The surface of bacterial twitching motility protein PilT that this binder covers is built from helices and nearby loops, with hydrophobic side chains lying beside several acidic ones. The binder is a nanobody. Every structure and outcome here is a computed prediction, and none comes from an experiment.

Target sequence: MRMLLDTHILLWTLSEDPKLSSKARKLIENAAEIYISAATFWEISIKVGLGKLTVDLDEIREYCLESGFVELPITPEHAIAVKDLEHHHKDPFDRLIIATAISEPMKLLTADPQVAQYTSLAILV

Starting nanobody: QLQLVESGGGLVQAGGSMRLSCAASRNDGVRYMGWHRQAPGKQRELVAKIASRNIYYADSVKGRFTISRDNTKNTVYLQMNSLKVEDTAVYYCAAFSISDLRRYWGQGTQVTVSS

Modelled complex:
Amino acid sequence: MRMLLDTHILLWTLSEDPKLSSKARKLIENAAEIYISAATFWEISIKVGLGKLTVDLDEIREYCLESGFVELPITPEHAIAVKDLEHHHKDPFDRLIIATAISEPMKLLTADPQVAQYTSLAILV
Amino acid sequence: QLQLVESGGGLVQAGGSMRLSCAASRNDGVRYMGWHRQAPGKQRELVAKIASRNIYYADSVKGRFTISRDNTKNTVYLQMNSLKVEDTAVYYCAAFSISDLRRYWGQGTQVTVSS
């Protein structure tokens, strides 16, 4: 099963954060492939630049690769699919990640109930 | 929250040897440690790093420098042999902490290689 992580799930996984549920830990451990979208790196980069998050993104990328996570580039198909999403919320990064999951397709691991409203591919953890 | 303290720098003749040490204030959650250096007028560059699985050396120091780590003391060492004038720089210890996903730096220690 191919699994896409949303941004919070990625950060909690890498940092071994207690906020990461046991359900999420088991799903990540058992997944055949874990994917990280370029949109996640972009979102984190913006938050770092604004001072809303203090992390070293180059180190995070290296840690993802060492953990066996697969980088997923943004494609026009991902971007175009955003137009077809319902409007449950406004976060453009979440919307792109959701559209990515739908168009690939992949399961999407999220702790955000709003994200889970978009698709049965979302696994709320 | 993670503090790094370098020691061991100073003046040395070309062809000589020097050992740098870096002690970390905590052991938990340190993914890897390493050494960078910054020569006058140049950008800081990675010299060596050590993680649980891998050791890396910059081409310019390969064969001359050896990095090692004592996890019981949270200390990383850089053994520098066959030193050259171009090795003159401020050497910075670096560590990556998984608990907050940040790279931490020491204050730096001057290494000066005289001809």
């Amino acid at each position: 099963m191919r699994m896409l992580l949303d941004t919070h799930i990625l950060l909690w996984t890498l940092s071994e954060d207690p906020k990461l549920s046991s359900k999420a830990r088991k799903l990540i451990e058992n997944a055949a492939e874990i994917y990280i979208s370029a949109a996640t790196f972009w979102e984190i980069s913006i938050k770092v630049g604004l001072g809303k998050l203090t992390v070293d993104l180059d180190e995070i990328r290296e840690y993802c690769l060492e953990s066996g996570f697969v980088e997923l580039p943004i494609t026009p198909e991902h971007a175009i699919a955003v137009k077809d999403l319902e409007h449950h919320h406004k976060d453009p990064f979440d919307r792109l990640i959701i559209a990515t999951a739908i168009s690939e397709p992949m399961k999407l691991l999220t702790a955000d109930p709003q994200v889970a409203q978009y698709t049965s591919l979302a696994i709320l953890v | 929250q993670l503090q790094l303290v370098e020691s061991g720098g100073g003046l040395v003749q070309a062809g000589g040897s020097m050992r740098l040490s870096c002690a970390a204030s905590r052991n938990d959650g340190v993914r890897y440690m390493g050494w960078h250096r910054q020569a006058p007028g140049k950008q800081r560059e990675l010299v060596a790093k050590i993680a649980s699985r891998n050791i890396y050396y910059a081409d310019s120091v390969k064969g001359r420098f050896t990095i090692s780590r004592d996890n019981t003391k949270n200390t990383v060492y850089l053994q520098m042999n066959s030193l050259k004038v171009e090795d003159t720089a401020v050497y910075y210890c670096a560590a990556f902490s998984i608990s907050d996903l940040r790279r931490y730096w020491g204050q730096g220690t001057q290494v000066t290689v005289s001809s």

Numbering runs sequentially along each chain and follows no antibody scheme. Residues belong to the binder unless marked as the target's. Each round mutates the parent sequence, meaning the best design so far.

## Round 1

What do Tyr32Ser in CDR1 and Arg103Lys in CDR3 do?

Result: They are predicted to destabilize the complex. In the parent, Tyr32 hydrogen-bonds to target Glu59, and Arg103 forms salt bridges with target Asp56 and Glu59. The variant docks differently, with Ser32 bonding to the backbone of target Glu66 and Lys103 pairing with its side chain. Neither mutation is kept.

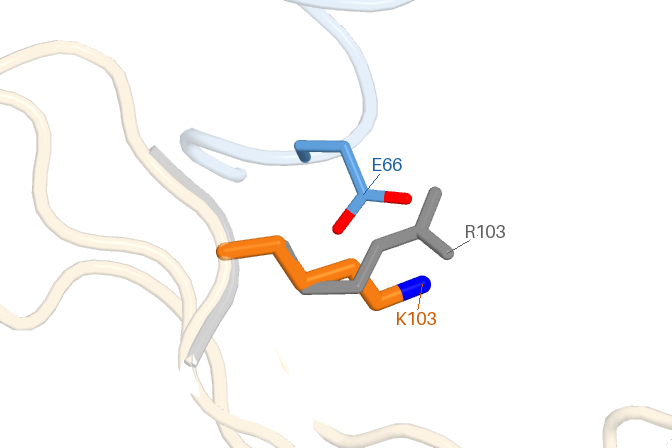
Arg103Lys and target Glu66, with the parent overlaid on the variant's pose; old side chains are gray, new ones orange and target residues blue. Throughout, dashed lines are the polar contacts of just the one model drawn; the text follows the consensus of the predictions, so the two can differ.

## Round 2

How do Arg53Tyr, Ser99Thr and Arg103Asn fare?

Result: The predicted loss is large, and the variant cannot be placed reliably. Arg53 in CDR2 has no lasting contact in the parent, and Ser99 only grazes target Ser15. The likeliest cause is Asn103, which lacks the charge to keep the salt bridges with target Asp56 and Glu59.

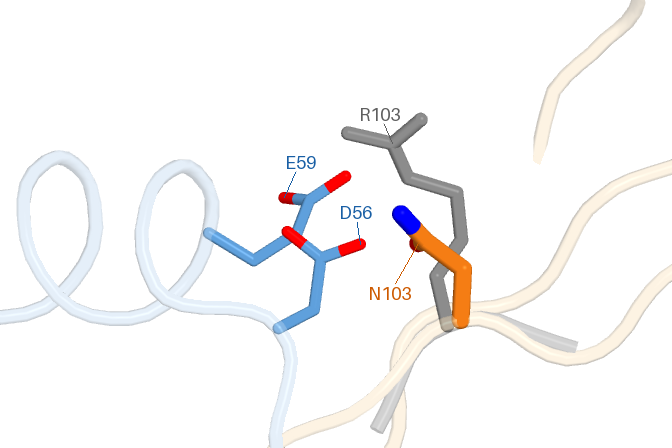
Arg103Asn beside target Asp56 and Glu59, with the variant overlaid on the parent's pose.

## Round 3

What follows from Arg31Tyr with Leu101Thr?

Result: The nanobody is far less likely to bind, by the model, and has no dependable pose. In the parent, Arg31 lies against target Tyr63 and pairs with target Glu66, while Leu101 nestles among target Leu11, Leu14, Ser15, Val55 and Ile60. A smaller, polar threonine probably suits this mostly hydrophobic patch poorly.

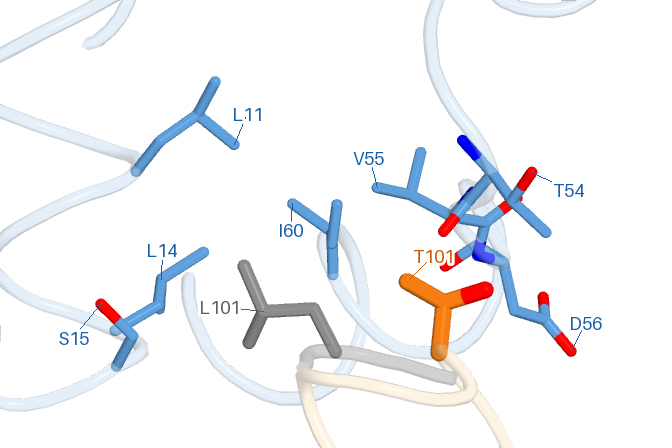
Leu101Thr among target Leu11, Leu14, Ser15, Thr54, Val55, Asp56 and Ile60.

## Round 4

What happens with Ala51Arg, Asn54Arg and Arg103Lys?

Result: This is a predicted gain, and all three enter the parent sequence. Where Ala51 has no steady contact, Arg51 reaches from CDR2 to form salt bridges with target Glu62 and Glu66. Arg54 finds no regular partner. Lys103 still lies against target Asp56 and Glu59, though it bridges only to the latter. The new charge pairs on the acidic helix plausibly explain the gain, but Arg51 is not tested alone.

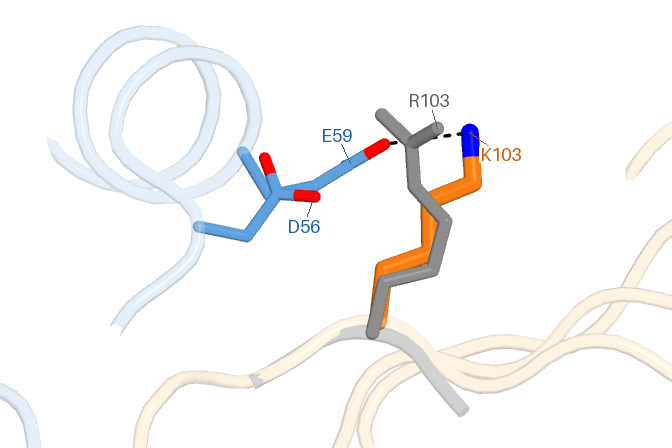
Arg103Lys beside target Asp56 and Glu59.

## Round 5

How does CDR3 take Ile98Arg and Arg102Val?

Result: The pair is predicted to be very harmful, leaving no convincing placement. The parent's Ile98 rests on target Glu16 and Tyr63, and its Arg102 on target Thr54. Arginine may fit badly where a compact hydrophobic group sits, or valine may be too short to replace Arg102.

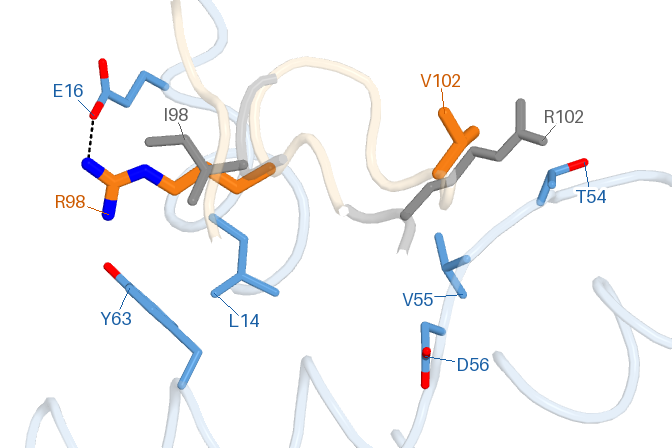
Ile98Arg and Arg102Val with target Leu14, Glu16, Thr54, Val55, Asp56 and Tyr63.

## Round 6

What about Ile98Tyr and Arg102Lys at the same positions?

Result: A predicted loss follows. Tyr98 keeps the contact with target Tyr63 but not with target Glu16, Lys102 still meets target Thr54, and Phe96 gains a contact with target Asp56. These modest shifts do not clearly explain the outcome.

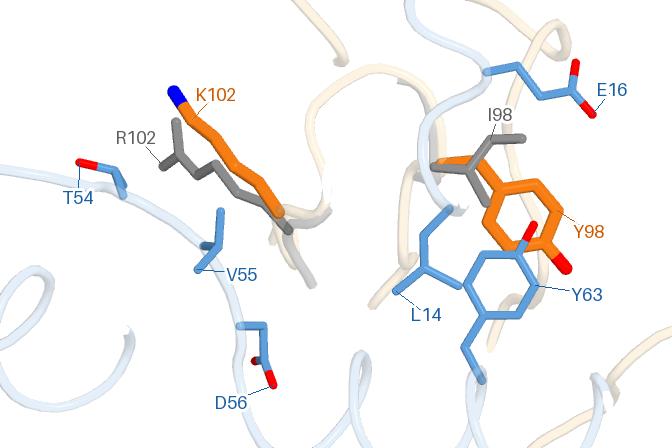
Ile98Tyr and Arg102Lys with target Leu14, Glu16, Thr54, Val55, Asp56 and Tyr63.

## Round 7

What is the effect of Tyr32Ala and Arg51Ala?

Result: They are predicted to destabilize the complex greatly, and its arrangement becomes uncertain. Alanine can supply neither Tyr32's hydrogen bond to target Glu59 nor Arg51's salt bridges to target Glu62 and Glu66. Removing both probably leaves too little hold on that helix.

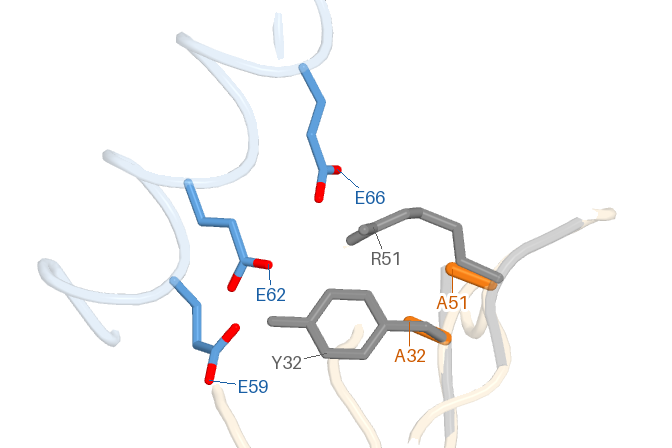
Arg51Ala and Tyr32Ala near target Glu59, Glu62 and Glu66, with the variant overlaid on the parent's pose.

## Round 8

How do the aromatic mutations Arg31Phe and Lys103Tyr perform?

Result: By the model, binding is much less likely, and no trustworthy pose emerges. The parent's Arg31 pairs with target Glu66 and its Lys103 with target Glu59. Neither ring carries a charge, so the cost may come from giving up both salt bridges at once.

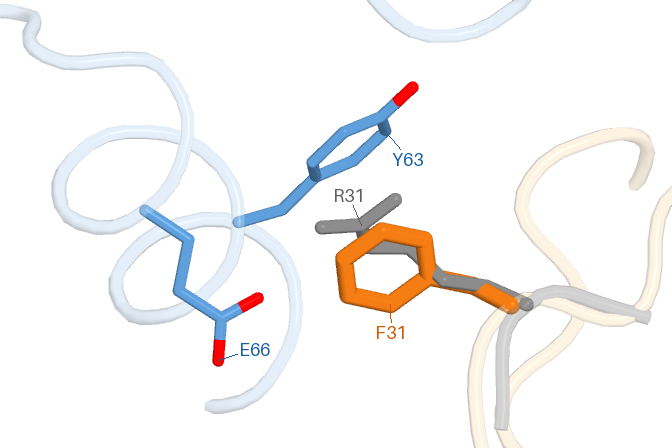
Arg31Phe near target Tyr63 and Glu66, with the variant overlaid on the parent's pose.

## Round 9

What comes of Arg31Tyr with Ser99Arg?

Result: The pair is predicted to stabilize the complex and is carried forward. Tyr31 stays against target Tyr63 and replaces the salt bridge to target Glu66 with a hydrogen bond. Phe96 now meets target Tyr63 too, while Arg99, like the serine before it, only brushes target Ser15. The cluster of aromatic rings may be what helps. Since Tyr31 is accepted here, Leu101Thr looks the likelier cause of the loss in round 3.

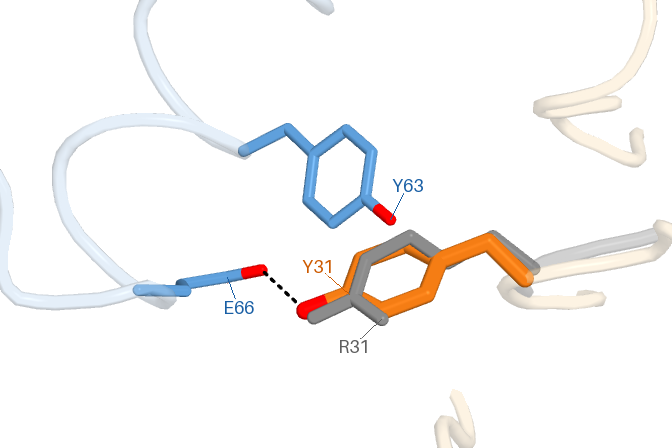
Arg31Tyr beside target Tyr63 and Glu66.

## Round 10

What do Leu101Arg and Lys103Arg bring?

Result: They bring a large predicted loss, with no reliable docking. Arginine at 103 already pairs with target Asp56 and Glu59 in the starting design, so suspicion falls on Arg101. It would put a charge where leucine sits among target Leu11, Val55 and Ile60.

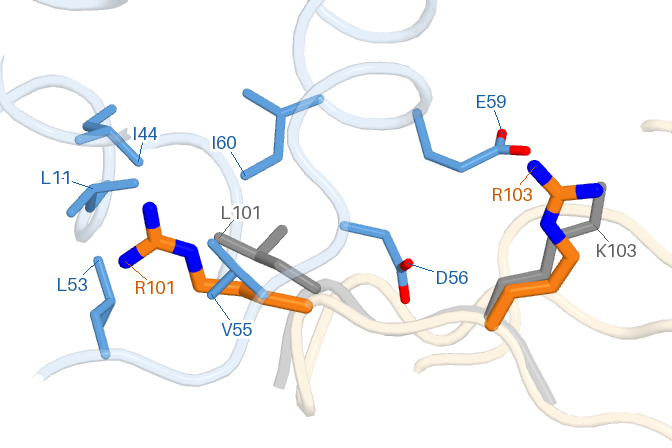
Leu101Arg and Lys103Arg near target Leu11, Val55, Asp56, Glu59 and Ile60, with the variant overlaid on the parent's pose.

## Round 11

How does the design respond to Arg51Leu and Arg99His?

Result: The pair is predicted to be harmless but no better, so the parent sequence stays. Leu51 gives up the salt bridges to target Glu62 and Glu66, and Tyr31 loses its hydrogen bond. However, Arg54 now pairs with target Glu66, which may compensate. His99, like Arg99, hardly reaches target Ser15.

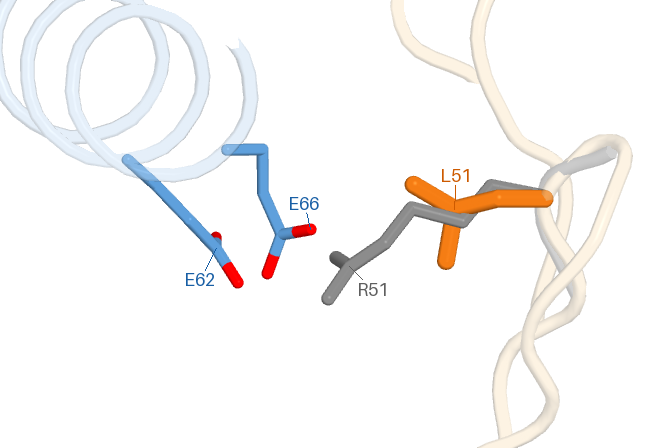
Arg51Leu beside target Glu62 and Glu66.

## Round 12

What happens when Tyr32Ser accompanies Arg53Gly?

Result: The predicted gain is large, and both join the parent sequence. Ser32 only skims target Glu59, losing tyrosine's hydrogen bond and packing, but Lys49 now forms a salt bridge with that glutamate. Phe96 gains contact with target Ile60, and Ile98 loses it with target Glu16. Position 53 has no lasting contact before or after.

The small serine may make room for Lys49 and Phe96, or glycine may let CDR2 settle differently. Tyr32Ser is also part of the loss in round 1, so it cannot take the credit alone.

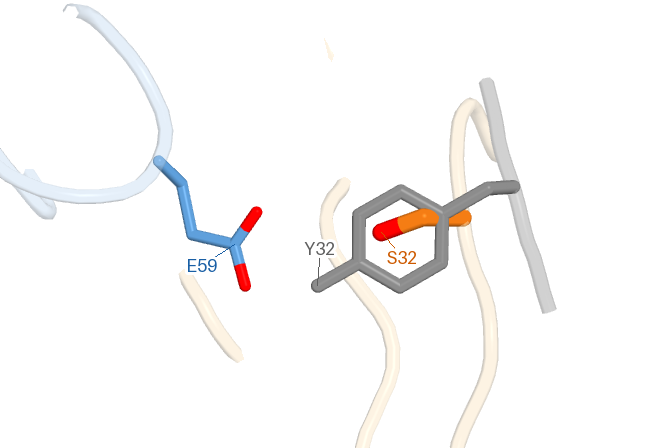
Tyr32Ser beside target Glu59.

## Round 13

What if Tyr31Arg and Arg51Ala restore two starting residues?

Result: The reversal is predicted to be very harmful. The nanobody shifts to another pose, where Arg31 leaves target Tyr63 and Glu66 to hydrogen-bond with the backbone of target Ile28, Ala31 and Ser67. Ala51 merely grazes target Gly68, and its predecessor's salt bridges are gone. Tyr31 and Arg51 together seem to help hold the parent's orientation.

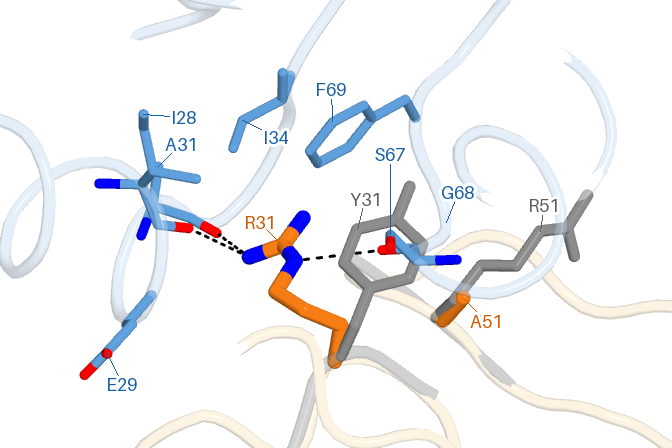
Tyr31Arg and Arg51Ala near target Ile28, Glu29, Ala31, Ser67 and Gly68, with the parent overlaid on the variant's pose.

## Round 14

How do Tyr31Lys and Leu101Tyr turn out?

Result: They are predicted to destabilize the complex severely. Lys31 still touches target Tyr63 but has no hydrogen bond to target Glu66, and Phe96 trades target Tyr63 for target Asp56. Tyr101 loses target Leu14 while adding hydrogen bonds to target Ser15 and the backbone of target Leu11. The new bonds apparently do not make up for the disturbed packing.

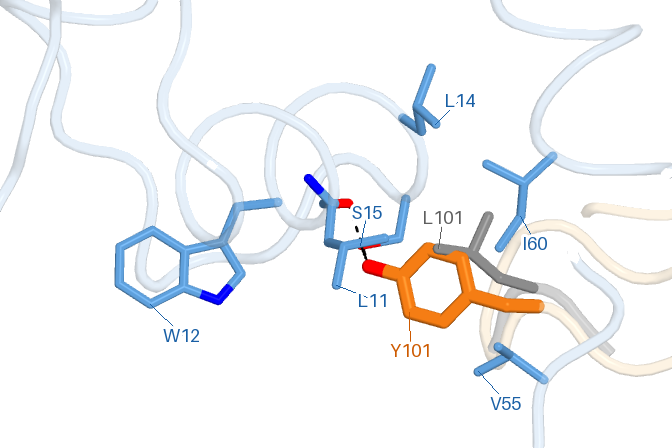
Leu101Tyr among target Leu11, Trp12, Leu14, Ser15, Val55 and Ile60.

## Round 15

What do Arg99Met, Asp100Asn and Leu101Phe do in CDR3?

Result: The variant is less likely to bind, by the model. Phe101 keeps leucine's partners, including the backbone hydrogen bond with target Asp56, and position 100 stays at the fringe of target Thr54 and Val55. In this parent, Arg99 has a salt bridge to target Glu16, which Met99 cannot make. That, or Phe96 parting from target Tyr63, may account for the loss.

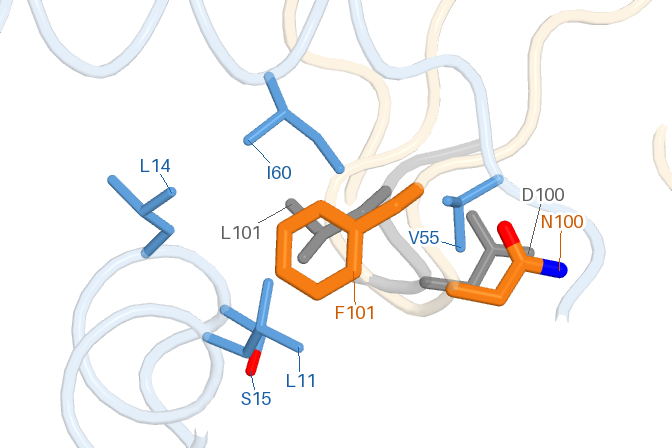
Leu101Phe and Asp100Asn with target Leu11, Leu14, Ser15, Val55 and Ile60.

## Round 16

Where do Ser32His and Arg51Asn lead?

Result: They lead to a large predicted loss. His32 hydrogen-bonds to target Glu59, but Lys49 loses its salt bridge there. Asn51 scarcely reaches target Glu66 and replaces neither of arginine's bridges, although Tyr31 now leans on that glutamate. Neutral contacts seem a poor exchange for charge pairs here.

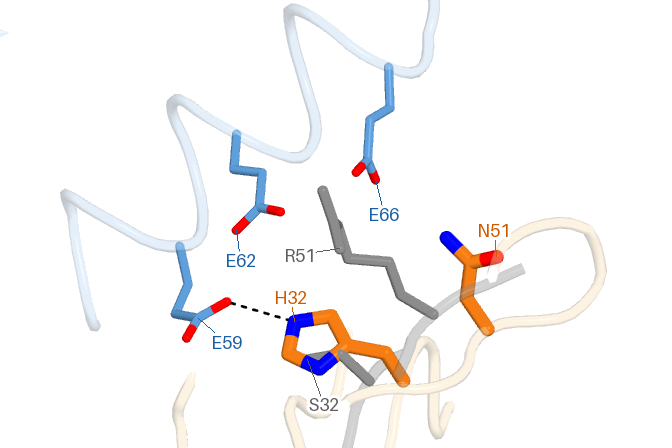
Arg51Asn and Ser32His with target Glu59, Glu62 and Glu66.

## Round 17

What is the outcome of Phe96Tyr with Asp100Gly?

Result: The combination is predicted to be very harmful, and the pose is left in doubt. The parent's Phe96 sits against target Glu59, Ile60 and Tyr63, where an added hydroxyl may find no room. Asp100 makes little contact, but glycine there could loosen CDR3.

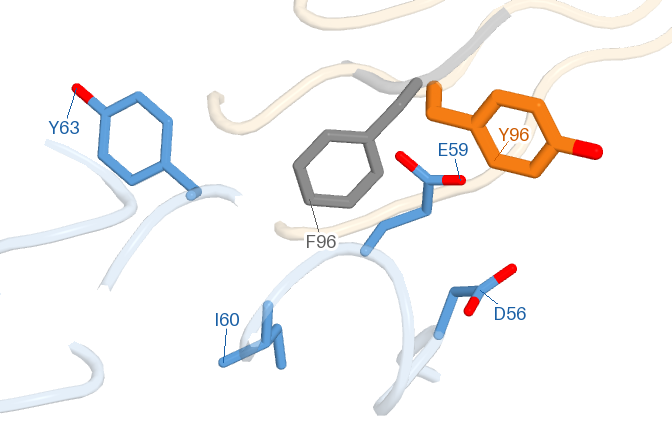
Phe96Tyr with target Asp56, Glu59, Ile60 and Tyr63.

## Round 18

And what of Phe96Tyr with Arg99His?

Result: Again the predicted loss is large, with no credible placement. Histidine is unlikely to keep Arg99's salt bridge to target Glu16. Still, round 15 loses that bridge at a smaller cost, so Phe96Tyr, shared with round 17, is the stronger suspect.

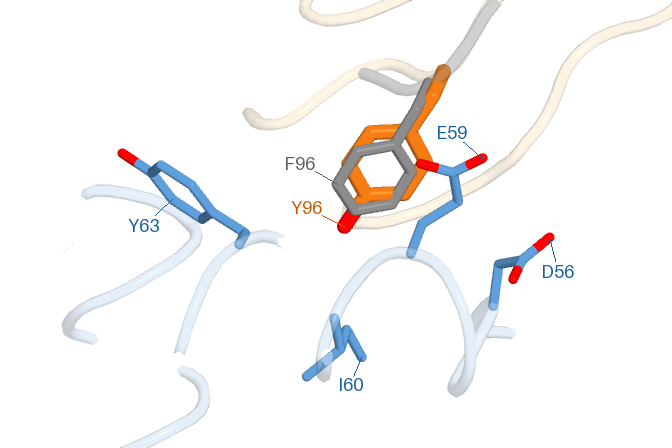
Phe96Tyr beside target Asp56, Glu59, Ile60 and Tyr63.

## Round 19

How do Arg51Ile and Leu101Val fare?

Result: The model makes binding far less likely and finds no settled pose. Isoleucine cannot pair with target Glu62 or Glu66, and the shorter valine probably underfills the patch around target Leu11, Leu14 and Ile60. Either could contribute.

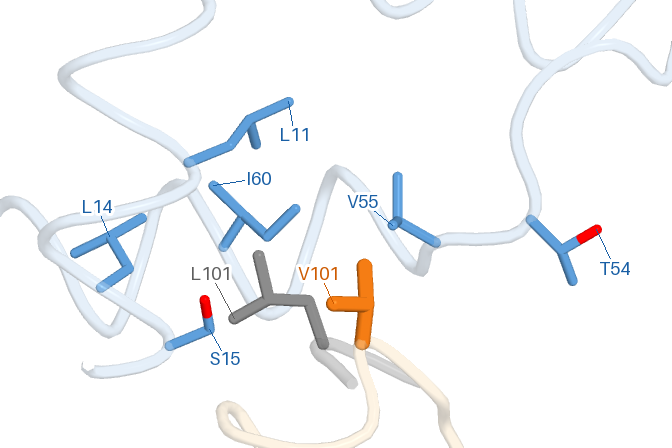
Leu101Val among target Leu11, Leu14, Ser15, Thr54, Val55 and Ile60, with the variant overlaid on the parent's pose.

## What the predictions favor

The best design is the one from round 12, a large predicted gain over the start. It carries Arg31Tyr, Tyr32Ser, Ala51Arg, Arg53Gly, Asn54Arg, Ser99Arg and Arg103Lys, and its interface is modelled with confidence.

Final nanobody: QLQLVESGGGLVQAGGSMRLSCAASRNDGVYSMGWHRQAPGKQRELVAKIRSGRIYYADSVKGRFTISRDNTKNTVYLQMNSLKVEDTAVYYCAAFSIRDLRKYWGQGTQVTVSS

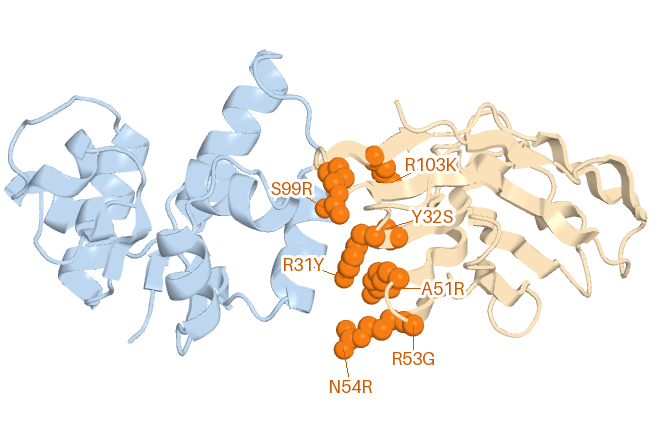
The whole final complex, with the target pale blue, the binder pale orange and side chains that differ from the start as orange spheres.

The predictions favor a hydrophobic center supplied by CDR3. Leu101 fills the patch around target Leu11, Leu14, Val55 and Ile60 while its backbone bonds to target Asp56. Phe96 and Ile98 gather around target Tyr63, joined by Tyr31 from CDR1, and Arg102 rests on target Thr54.

Around that center, they favor positive side chains that reach the acids: Lys49 for target Glu59 and Glu62, Arg51 for target Glu62 and Glu66, Arg99 for target Glu16, and Lys103 for target Glu59. Small residues at 32 and 53 are favored as a pair.

Because the mutations come in groups, what to avoid is an inference. The predictions argue against tyrosine at 96, replacing Ile98 and Arg102 together, uncharged residues at 103, and shorter, polar or charged residues at 101. They also argue against removing the charge at 51 unless a neighbor takes over its pairing with the acidic helix.